Minibinder design against a Brevundimonas MPN domain-containing protein

The target is an MPN domain-containing protein from Brevundimonas sp. ZS04. Its site is mostly helical, with a hydrophobic surface bordered on one side by basic residues.

Target sequence: MDRGMAQIIAPDLNTVWTEGDLSLLRSFIAAVEPFGAERLAERLTGEFDTLGALFSASPERLSRAVVEGRDGQSFVQHVSICSAIVVRSLQQRVDGRRILSSWPALISYLRASLQYEIKEQTRILFLDKKNALIKDEVAGRGTVDHAPMYVREVIHRALDVGASAIVLAHNHPSGDVKPSLADRSLTKDIAEACRVIGITLHDHIIIGARGDFTSFKQQGLLFG

Starting minibinder, 63 residues: MNFPEGYSTEELQEFLEDLGEMYRDGMESFDSAPDKKLAIGLLLAMQIIAEAIIEELNRRRRQ

The predicted pose of the binder on its target:
């Protein structure tokens, strides 16, 4: 499995149609168009030089290659859907890793999530080793009177999702972005718990109603 | 944005790493997949997208 996967993920670009590529194409065609699968496979290998050329082709070109006689409409649709899903998944993974690649990007994300919330809401961004966003969770609405249970829950969730790092955020609908004593105490407790377990607390961000913000890290408050 | 030409070399290299992880995950979960037809299509698409990325990266190196 592992060796076959490595060969499959990094194919030799100098080959045309490998035996493995043909086998995969026929299996896919049979799964989506069980009748005429061999004829469709012959048309596609005649029209496209490689498997990669086939799946990179525009829907219009695919349709021309297979639609004379309407043999491959289900195939074209499935290729297009699967390809779009994979590309979108790749984009989302890269975008998730970029959330901390630039300070303005993180602040923009948090403003979009929190600025117009009319009640206080706390969010936890769980990140992997590459700082990709694993999960964005609403941890609480309203006051912070769950502080002791909140620390335990943050740590449990971080371990459950496999996070290596977190970002804390919440909004102040009143517009005053100064950290409260409760905010500072909670942040200190979470930072200490994270350090013990080997999870990084990158920052705690407070978002105001006008889009202003406070960073605990920038104010030296992340660790007392 | 045009795939793969519209992406940076760094993004394309990250895509290849991600494709490797996604493919391993898909293969490990294949037997329990509720829709085998979709699972096969996604695994095939991952292989092909990797090939397209490698071809584009090689083209850039020859410039």
């Amino acid at each position: 499995m592992d060796r076959g996967m490595a060969q499959i993920i990094a194919p030799d670009l100098n080959t045309v149609w490998t035996e493995g590529d043909l086998s995969l194409l026929r299996s896919f065609i049979a799964a989506v168009e069980p009748f005429g699968a061999e004829r469709l496979a012959e048309r596609l290998t005649g029209e496209f030089d490689t498997l990669g050329a086939l799946f990179s082709a525009s829907p219009e070109r695919l349709s021309r290659a297979v639609v004379e006689g309407r043999d491959g409409q289900s195939f074209v649709q499935h290729v297009s859907i699967c390809s779009a899903i994979v590309v979108r998944s790749l984009q989302q993974r890269v975008d998730g890793r970029r959330i901390l690649s630039s300070w303005p990007a993180l602040i923009s994300y948090l403003r979009a999530s929190l600025q117009y919330e009319i009640k206080e809401q706390t969010r936890i961004l769980f990140l992997d080793k590459k700082n990709a966003l694993i999960k964005d969770e609403v941890a609480g609405r309203g006051t912070v009177d769950h502080a002791p249970m909140y620390v335990r829950e943050v740590i449990h969730r971080a371990l459950d999702v496999g996070a290596s790092a977190i970002v804390l955020a919440h909004n102040h609908p009143s517009g005053d972005v100064k950290p409260s004593l409760a905010d500072r105490s909670l942040t200190k407790d979470i930072a200490e718990a994270c350090r013990v377990i080997g999870i990084t607390l990158h920052d705690h961000i407070i978002i105001g109603a006008r889009g202003d913000f406070t960073s605990f890290k920038q104010q030296g408050l992340l660790f007392g | 944005m045009n795939f793969p030409e519209g992406y940076s070399t760094e993004e394309l290299q990250e895509f290849l790493e991600d494709l490797g992880e996604m493919y391993r995950d898909g293969m490990e979960s294949f037997d329990s997949a509720p829709d085998k037809k979709l699972a096969i299509g996604l695994l095939l698409a991952m292989q092909i997208i990797a090939e397209a990325i490698i071809e584009e990266l090689n083209r850039r190196r020859r410039q």

All structures and binding outcomes described here are computed by a model, and none is measured.

The binder's first helix sets Phe15 and Leu19 against target Leu90, while its Glu14, Glu17, Asp18 and Glu21 form salt bridges across target Arg93, Arg97, Arg98 and Lys130. The second helix covers the hydrophobic surface, including target Phe28, Leu51, Phe55, Cys82 and Val86. Each round makes a pair of substitutions in the incumbent, the best design so far.

Round 1 tries E21D and Y23T, and predicted binding is about the same, so the starting design stays. The shorter Asp21 no longer reaches target Arg93, and binder Asp18 also loses its salt bridge to that residue. Thr23 rests against target Ile8 and Ile9, where tyrosine only grazed Ile9. New packing near the target's N-terminus may offset the lost charge pairs.

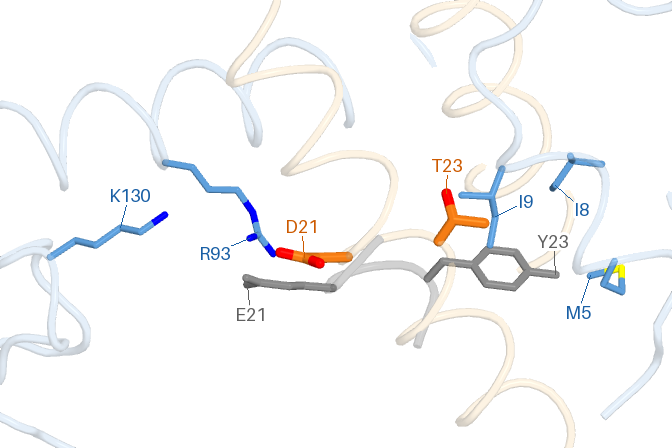
E21D and Y23T near target Ile8, Ile9 and Arg93, with old side chains gray, new ones orange and target residues blue. In every panel, a dashed line is a polar contact in that particular model; only those that persist from model to model count as bonds in the text.

Round 2 introduces L44K and M46E, a large predicted loss, and both are dropped. Binder Leu44 sits among target Leu24, Phe28, Leu51 and Phe55, and binder Met46 lies on target Val86. The model cannot place the variant reliably. The likely cause is the cost of burying charge against nonpolar side chains, though either substitution could be responsible.

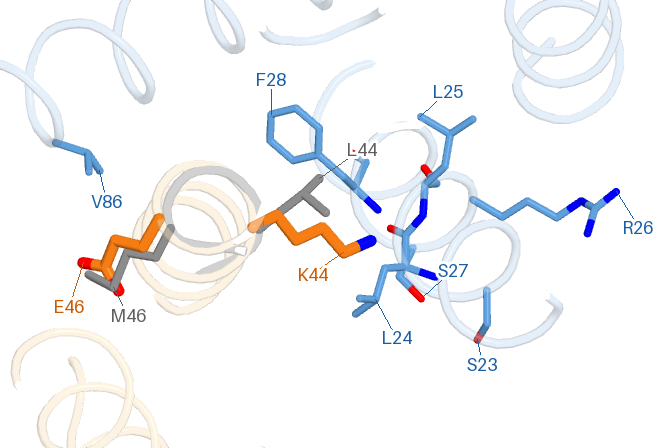
L44K and M46E overlaid on the incumbent's pose, near target Leu24, Phe28 and Val86.

With E11D and A50I, the round 3 variant is predicted to bind worse and is set aside. In the incumbent, Glu11 only brushes target Val94, while Ala50 contacts target Ile9. Isoleucine may crowd a space suited to a methyl group, but there is no dependable structure of the variant complex to confirm it.

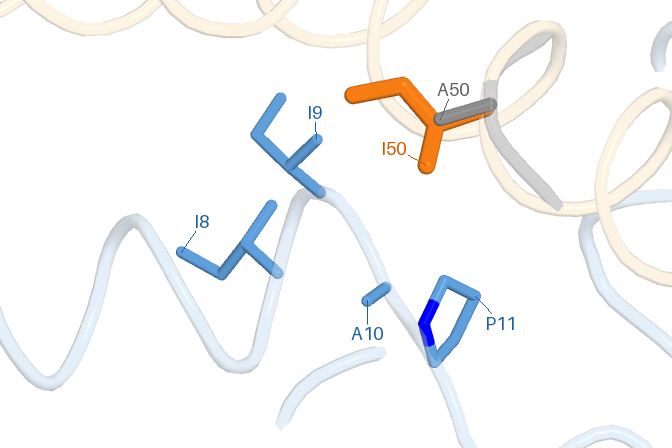
A50I overlaid on the incumbent's pose, beside target Ile8 through Pro11.

Round 4 pairs Y23A with A50V and is also predicted to impair binding, leaving the incumbent in place. Both original residues lie by target Ile9, the tyrosine only marginally, and the variant's binding mode is uncertain. A second loss with a branched residue at binder position 50 suggests limited room there, although removing the tyrosine ring could contribute.

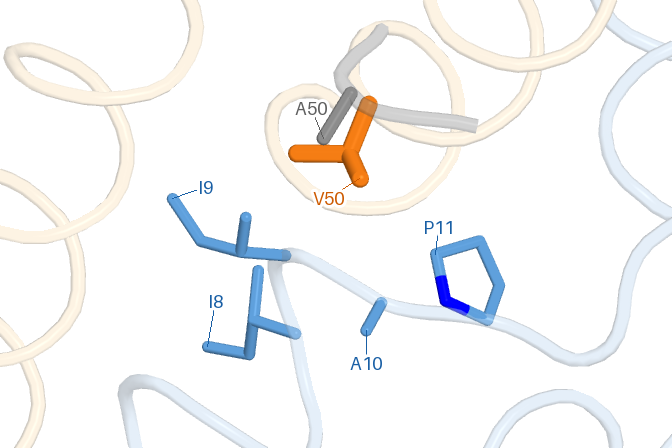
A50V beside target Ile8, Ile9, Ala10 and Pro11.

In round 5, F3L and L19V give what is expected to be a weaker binder, and neither is kept. Binder Phe3 contacts target Val87 from a loop, and binder Leu19 meets target Leu90 from the first helix. Both substitutions shrink a hydrophobic side chain, and valine is less favorable in a helix. These remain possible reasons, since the model settles on no clear pose.

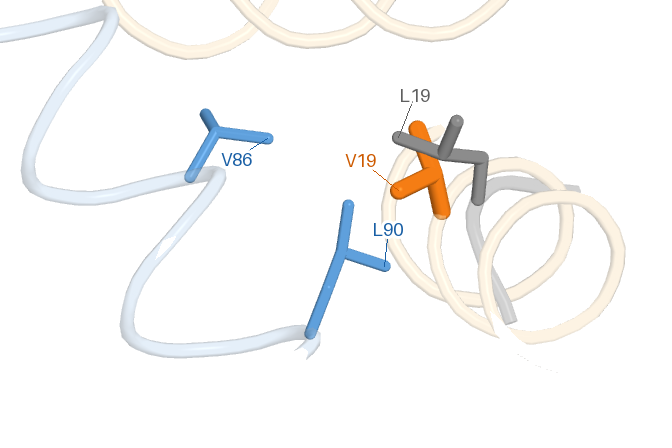
L19V overlaid on the incumbent's pose, near target Val86 and Leu90.

Round 6 makes L38M and I48A, and the variant is predicted to bind better, becoming the incumbent. Met38, like the leucine before it, makes only glancing contact around target Cys82. Ala48 retains isoleucine's contacts with target Leu51 and Phe55. Nearby, binder Leu44 now reaches target Leu25 and binder Ala45 reaches target Phe55, so the smaller residue may let the helix seat more closely. Binder Glu11 also gains a salt bridge to target Arg98.

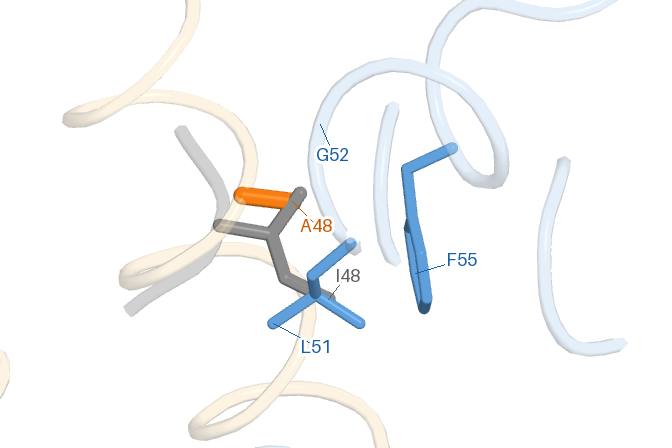
I48A beside target Leu51, Gly52 and Phe55.

Round 7 brings K37A and E51Q, a predicted gain, and both are carried forward. Ala37 still touches target Ala31 but gives up lysine's contact with Val32. Binder Glu51 sat close to the similarly charged target Asp21. Glutamine hydrogen-bonds to that aspartate and preserves the bond to the backbone of target Gly52. Relief of repulsion is a plausible explanation, though K37A may share the credit.

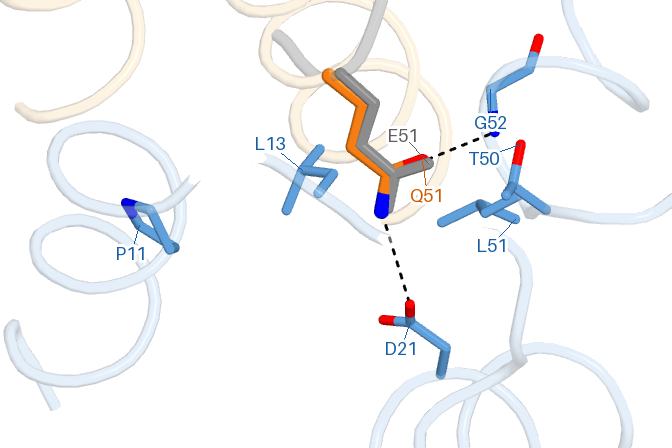
E51Q near target Asp21, Thr50, Leu51 and Gly52.

After M38S and Q51K in round 8, the design is less likely to bind, by the model, and the incumbent stands. Met38 has by now settled against target Cys82, which serine hardly reaches. Lys51 forms a salt bridge with target Asp21 but loses the hydrogen bond to the backbone of target Gly52. The new charge pair apparently does not repay the contacts given up.

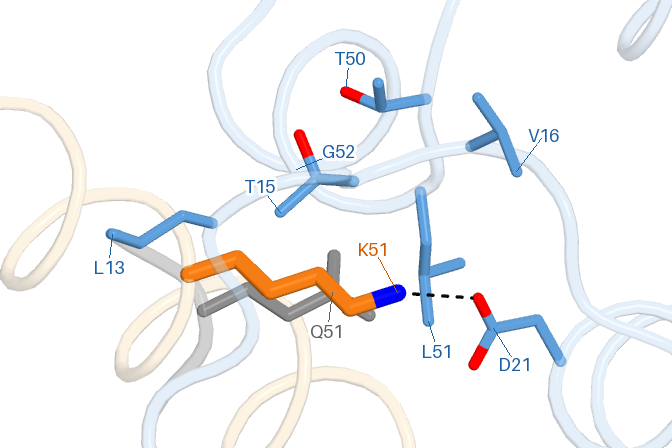
Q51K near target Asp21 and Gly52.

Round 9 tests D18S and A45G, which are predicted to impair binding severely and are discarded. Binder Asp18 bridges target Arg93 and Arg97. Serine keeps neither salt bridge, and binder Glu14 loses its hold on Arg97 too. Binder Ala45 nestles against target Phe55, Cys82 and Val86, whereas glycine makes scant contact and tends to destabilize helices. Both halves of the interface suffer, so the loss cannot be assigned to one substitution.

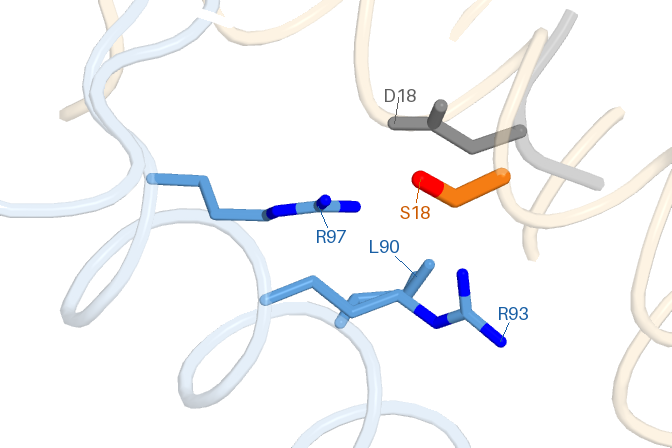
D18S beside target Leu90, Arg93 and Arg97.

F3Y and Q51M, in round 10, leave predicted binding essentially unchanged and are not adopted. Binder Phe3 lies against target Val87 and Leu90, while tyrosine only skims Val87. Met51 exchanges glutamine's hydrogen bonds for contact with target Pro11. Those bonds therefore seem replaceable, and being uncharged may matter more at this position.

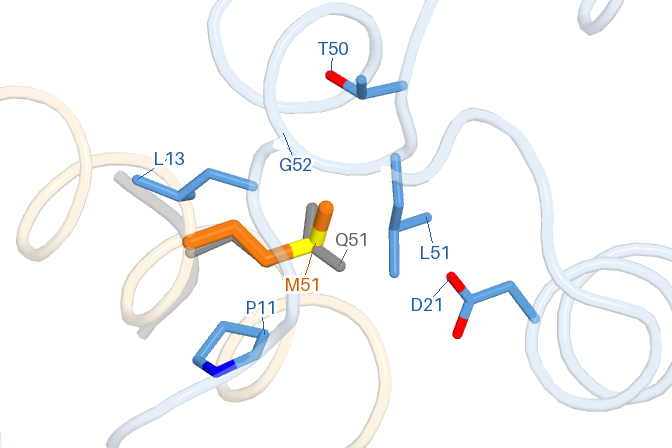
Q51M near target Pro11, Asp21 and Gly52.

Round 11 combines L44I and A45Y. The variant is expected to be a far weaker binder and is dropped. The incumbent's Leu44 fits among target Leu24, Leu25, Phe28, Leu51 and Phe55, with its Ala45 tucked against Phe55, Cys82 and Val86 alongside. No trustworthy pose emerges for the variant. A tyrosine ring probably overfills alanine's space, and isoleucine's branching may fit the neighboring pocket poorly.

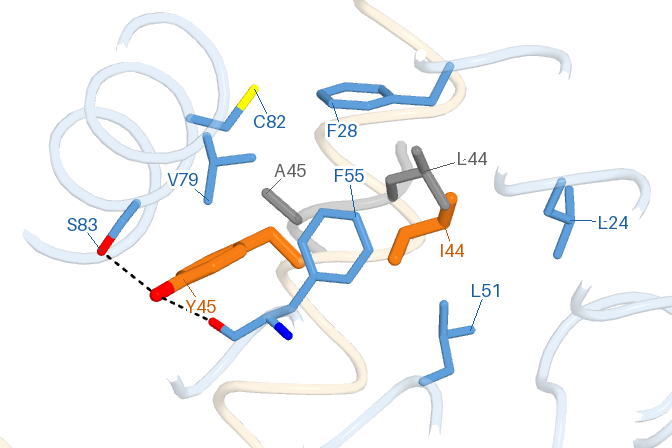
L44I and A45Y among target Leu24, Phe28, Leu51, Phe55 and Cys82.

In round 12, F15I and I40L are predicted to improve binding, and the variant takes over as incumbent. Ile15 maintains phenylalanine's contacts with target Leu90 and Val94. Leu40 stays on target Ser27 and Phe28 but leaves Leu24. Elsewhere, binder Met22 gains target Leu90, binder Tyr7 moves from target Gln91 to Val94, and binder Phe3 loses its packing. This mixed exchange does not clearly explain the gain.

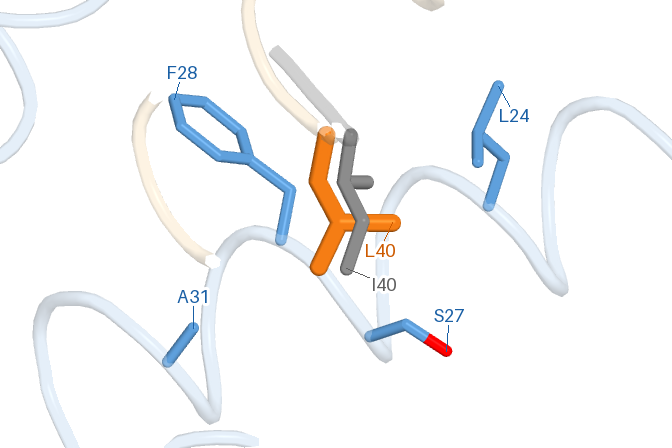
I40L beside target Leu24, Ser27, Phe28 and Ala31.

Round 13 substitutes I53S and I54V, with no appreciable change in predicted binding, so the incumbent remains. Neither isoleucine has a consistent contact with the target, nor does Ser53. Val54 picks up target Pro11 without evident benefit, which suggests that these positions are peripheral.

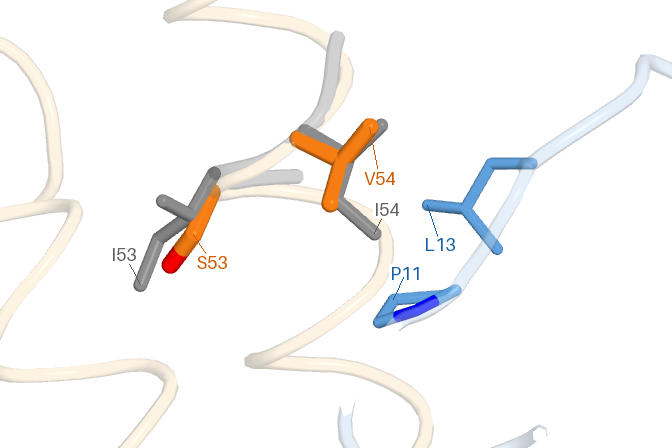
I53S and I54V with target Pro11 and Leu13.

With A37Q and A48L, the round 14 variant is much less likely to bind, by the model, and is rejected. Binder Ala37 faces target Ala31, and binder Ala48 faces target Leu51 and Phe55. Larger side chains could hold the helix off this surface, although the variant cannot be placed well enough to show a clash.

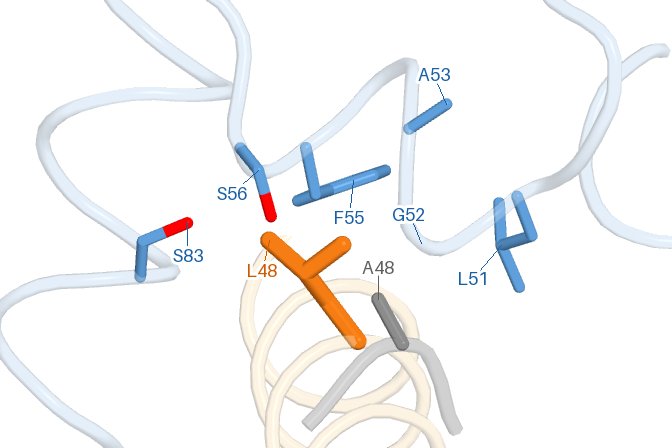
A48L overlaid on the incumbent's pose, near target Leu51, Gly52 and Phe55.

Round 15 tries L40F and A48V. The predicted loss is large, and neither is retained. Phenylalanine may be too bulky where Leu40 meets target Ser27 and Phe28, and valine may crowd target Leu51 and Phe55, but the variant's pose is unresolved. The starting design did accommodate isoleucine at position 48, so size there may not by itself explain this loss or the previous one.

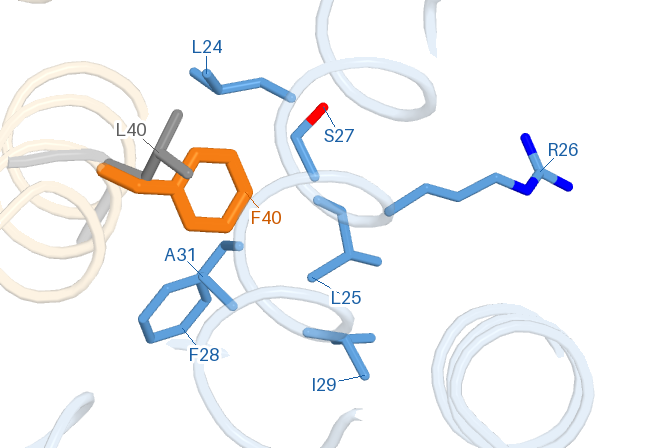
L40F overlaid on the incumbent's pose, near target Leu24, Ser27, Phe28 and Ala31.

The best design is the one from round 12, carrying F15I, K37A, L38M, I40L, I48A and E51Q. It is predicted to bind far better than the starting design, and its interface is modelled with confidence.

Final sequence: MNFPEGYSTEELQEILEDLGEMYRDGMESFDSAPDKAMALGLLLAMQAIAQAIIEELNRRRRQ

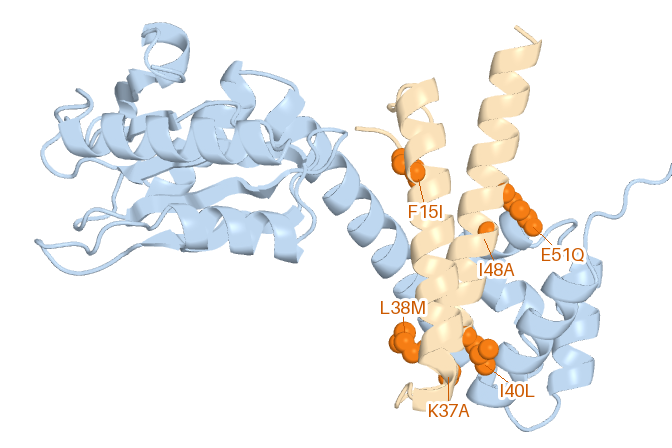
The final complex, with the target pale blue, the binder pale orange and the side chains that differ from the start as orange spheres.

The predictions favor a closely fitted hydrophobic second helix, with the caveat that every preference is inferred from paired substitutions. Binder Leu44 fills the pocket around target Phe28, Leu51 and Phe55, supported by leucine at binder positions 40 and 42, methionine at 38 and 46, and isoleucine at 49. Alanine is favored at binder positions 37, 45, 48 and 50. At position 51 an uncharged residue is preferred, with glutamine able to hydrogen-bond to both target Asp21 and the backbone of Gly52.

On the first helix, the predictions favor acidic residues facing target Arg93, Arg97, Arg98 and Lys130, with binder Asp18 central and Glu11, Glu14, Glu17 and Glu21 around it. Nonpolar Ile15, Leu19 and Met22 on the same helix cover target Leu90. Binder positions 53 and 54 appear tolerant. The changes to avoid are charges at 44 and 46, added bulk at the alanines or Leu40, an acid beside target Asp21, and trimming the side chains at binder positions 18, 19, 38 and 45.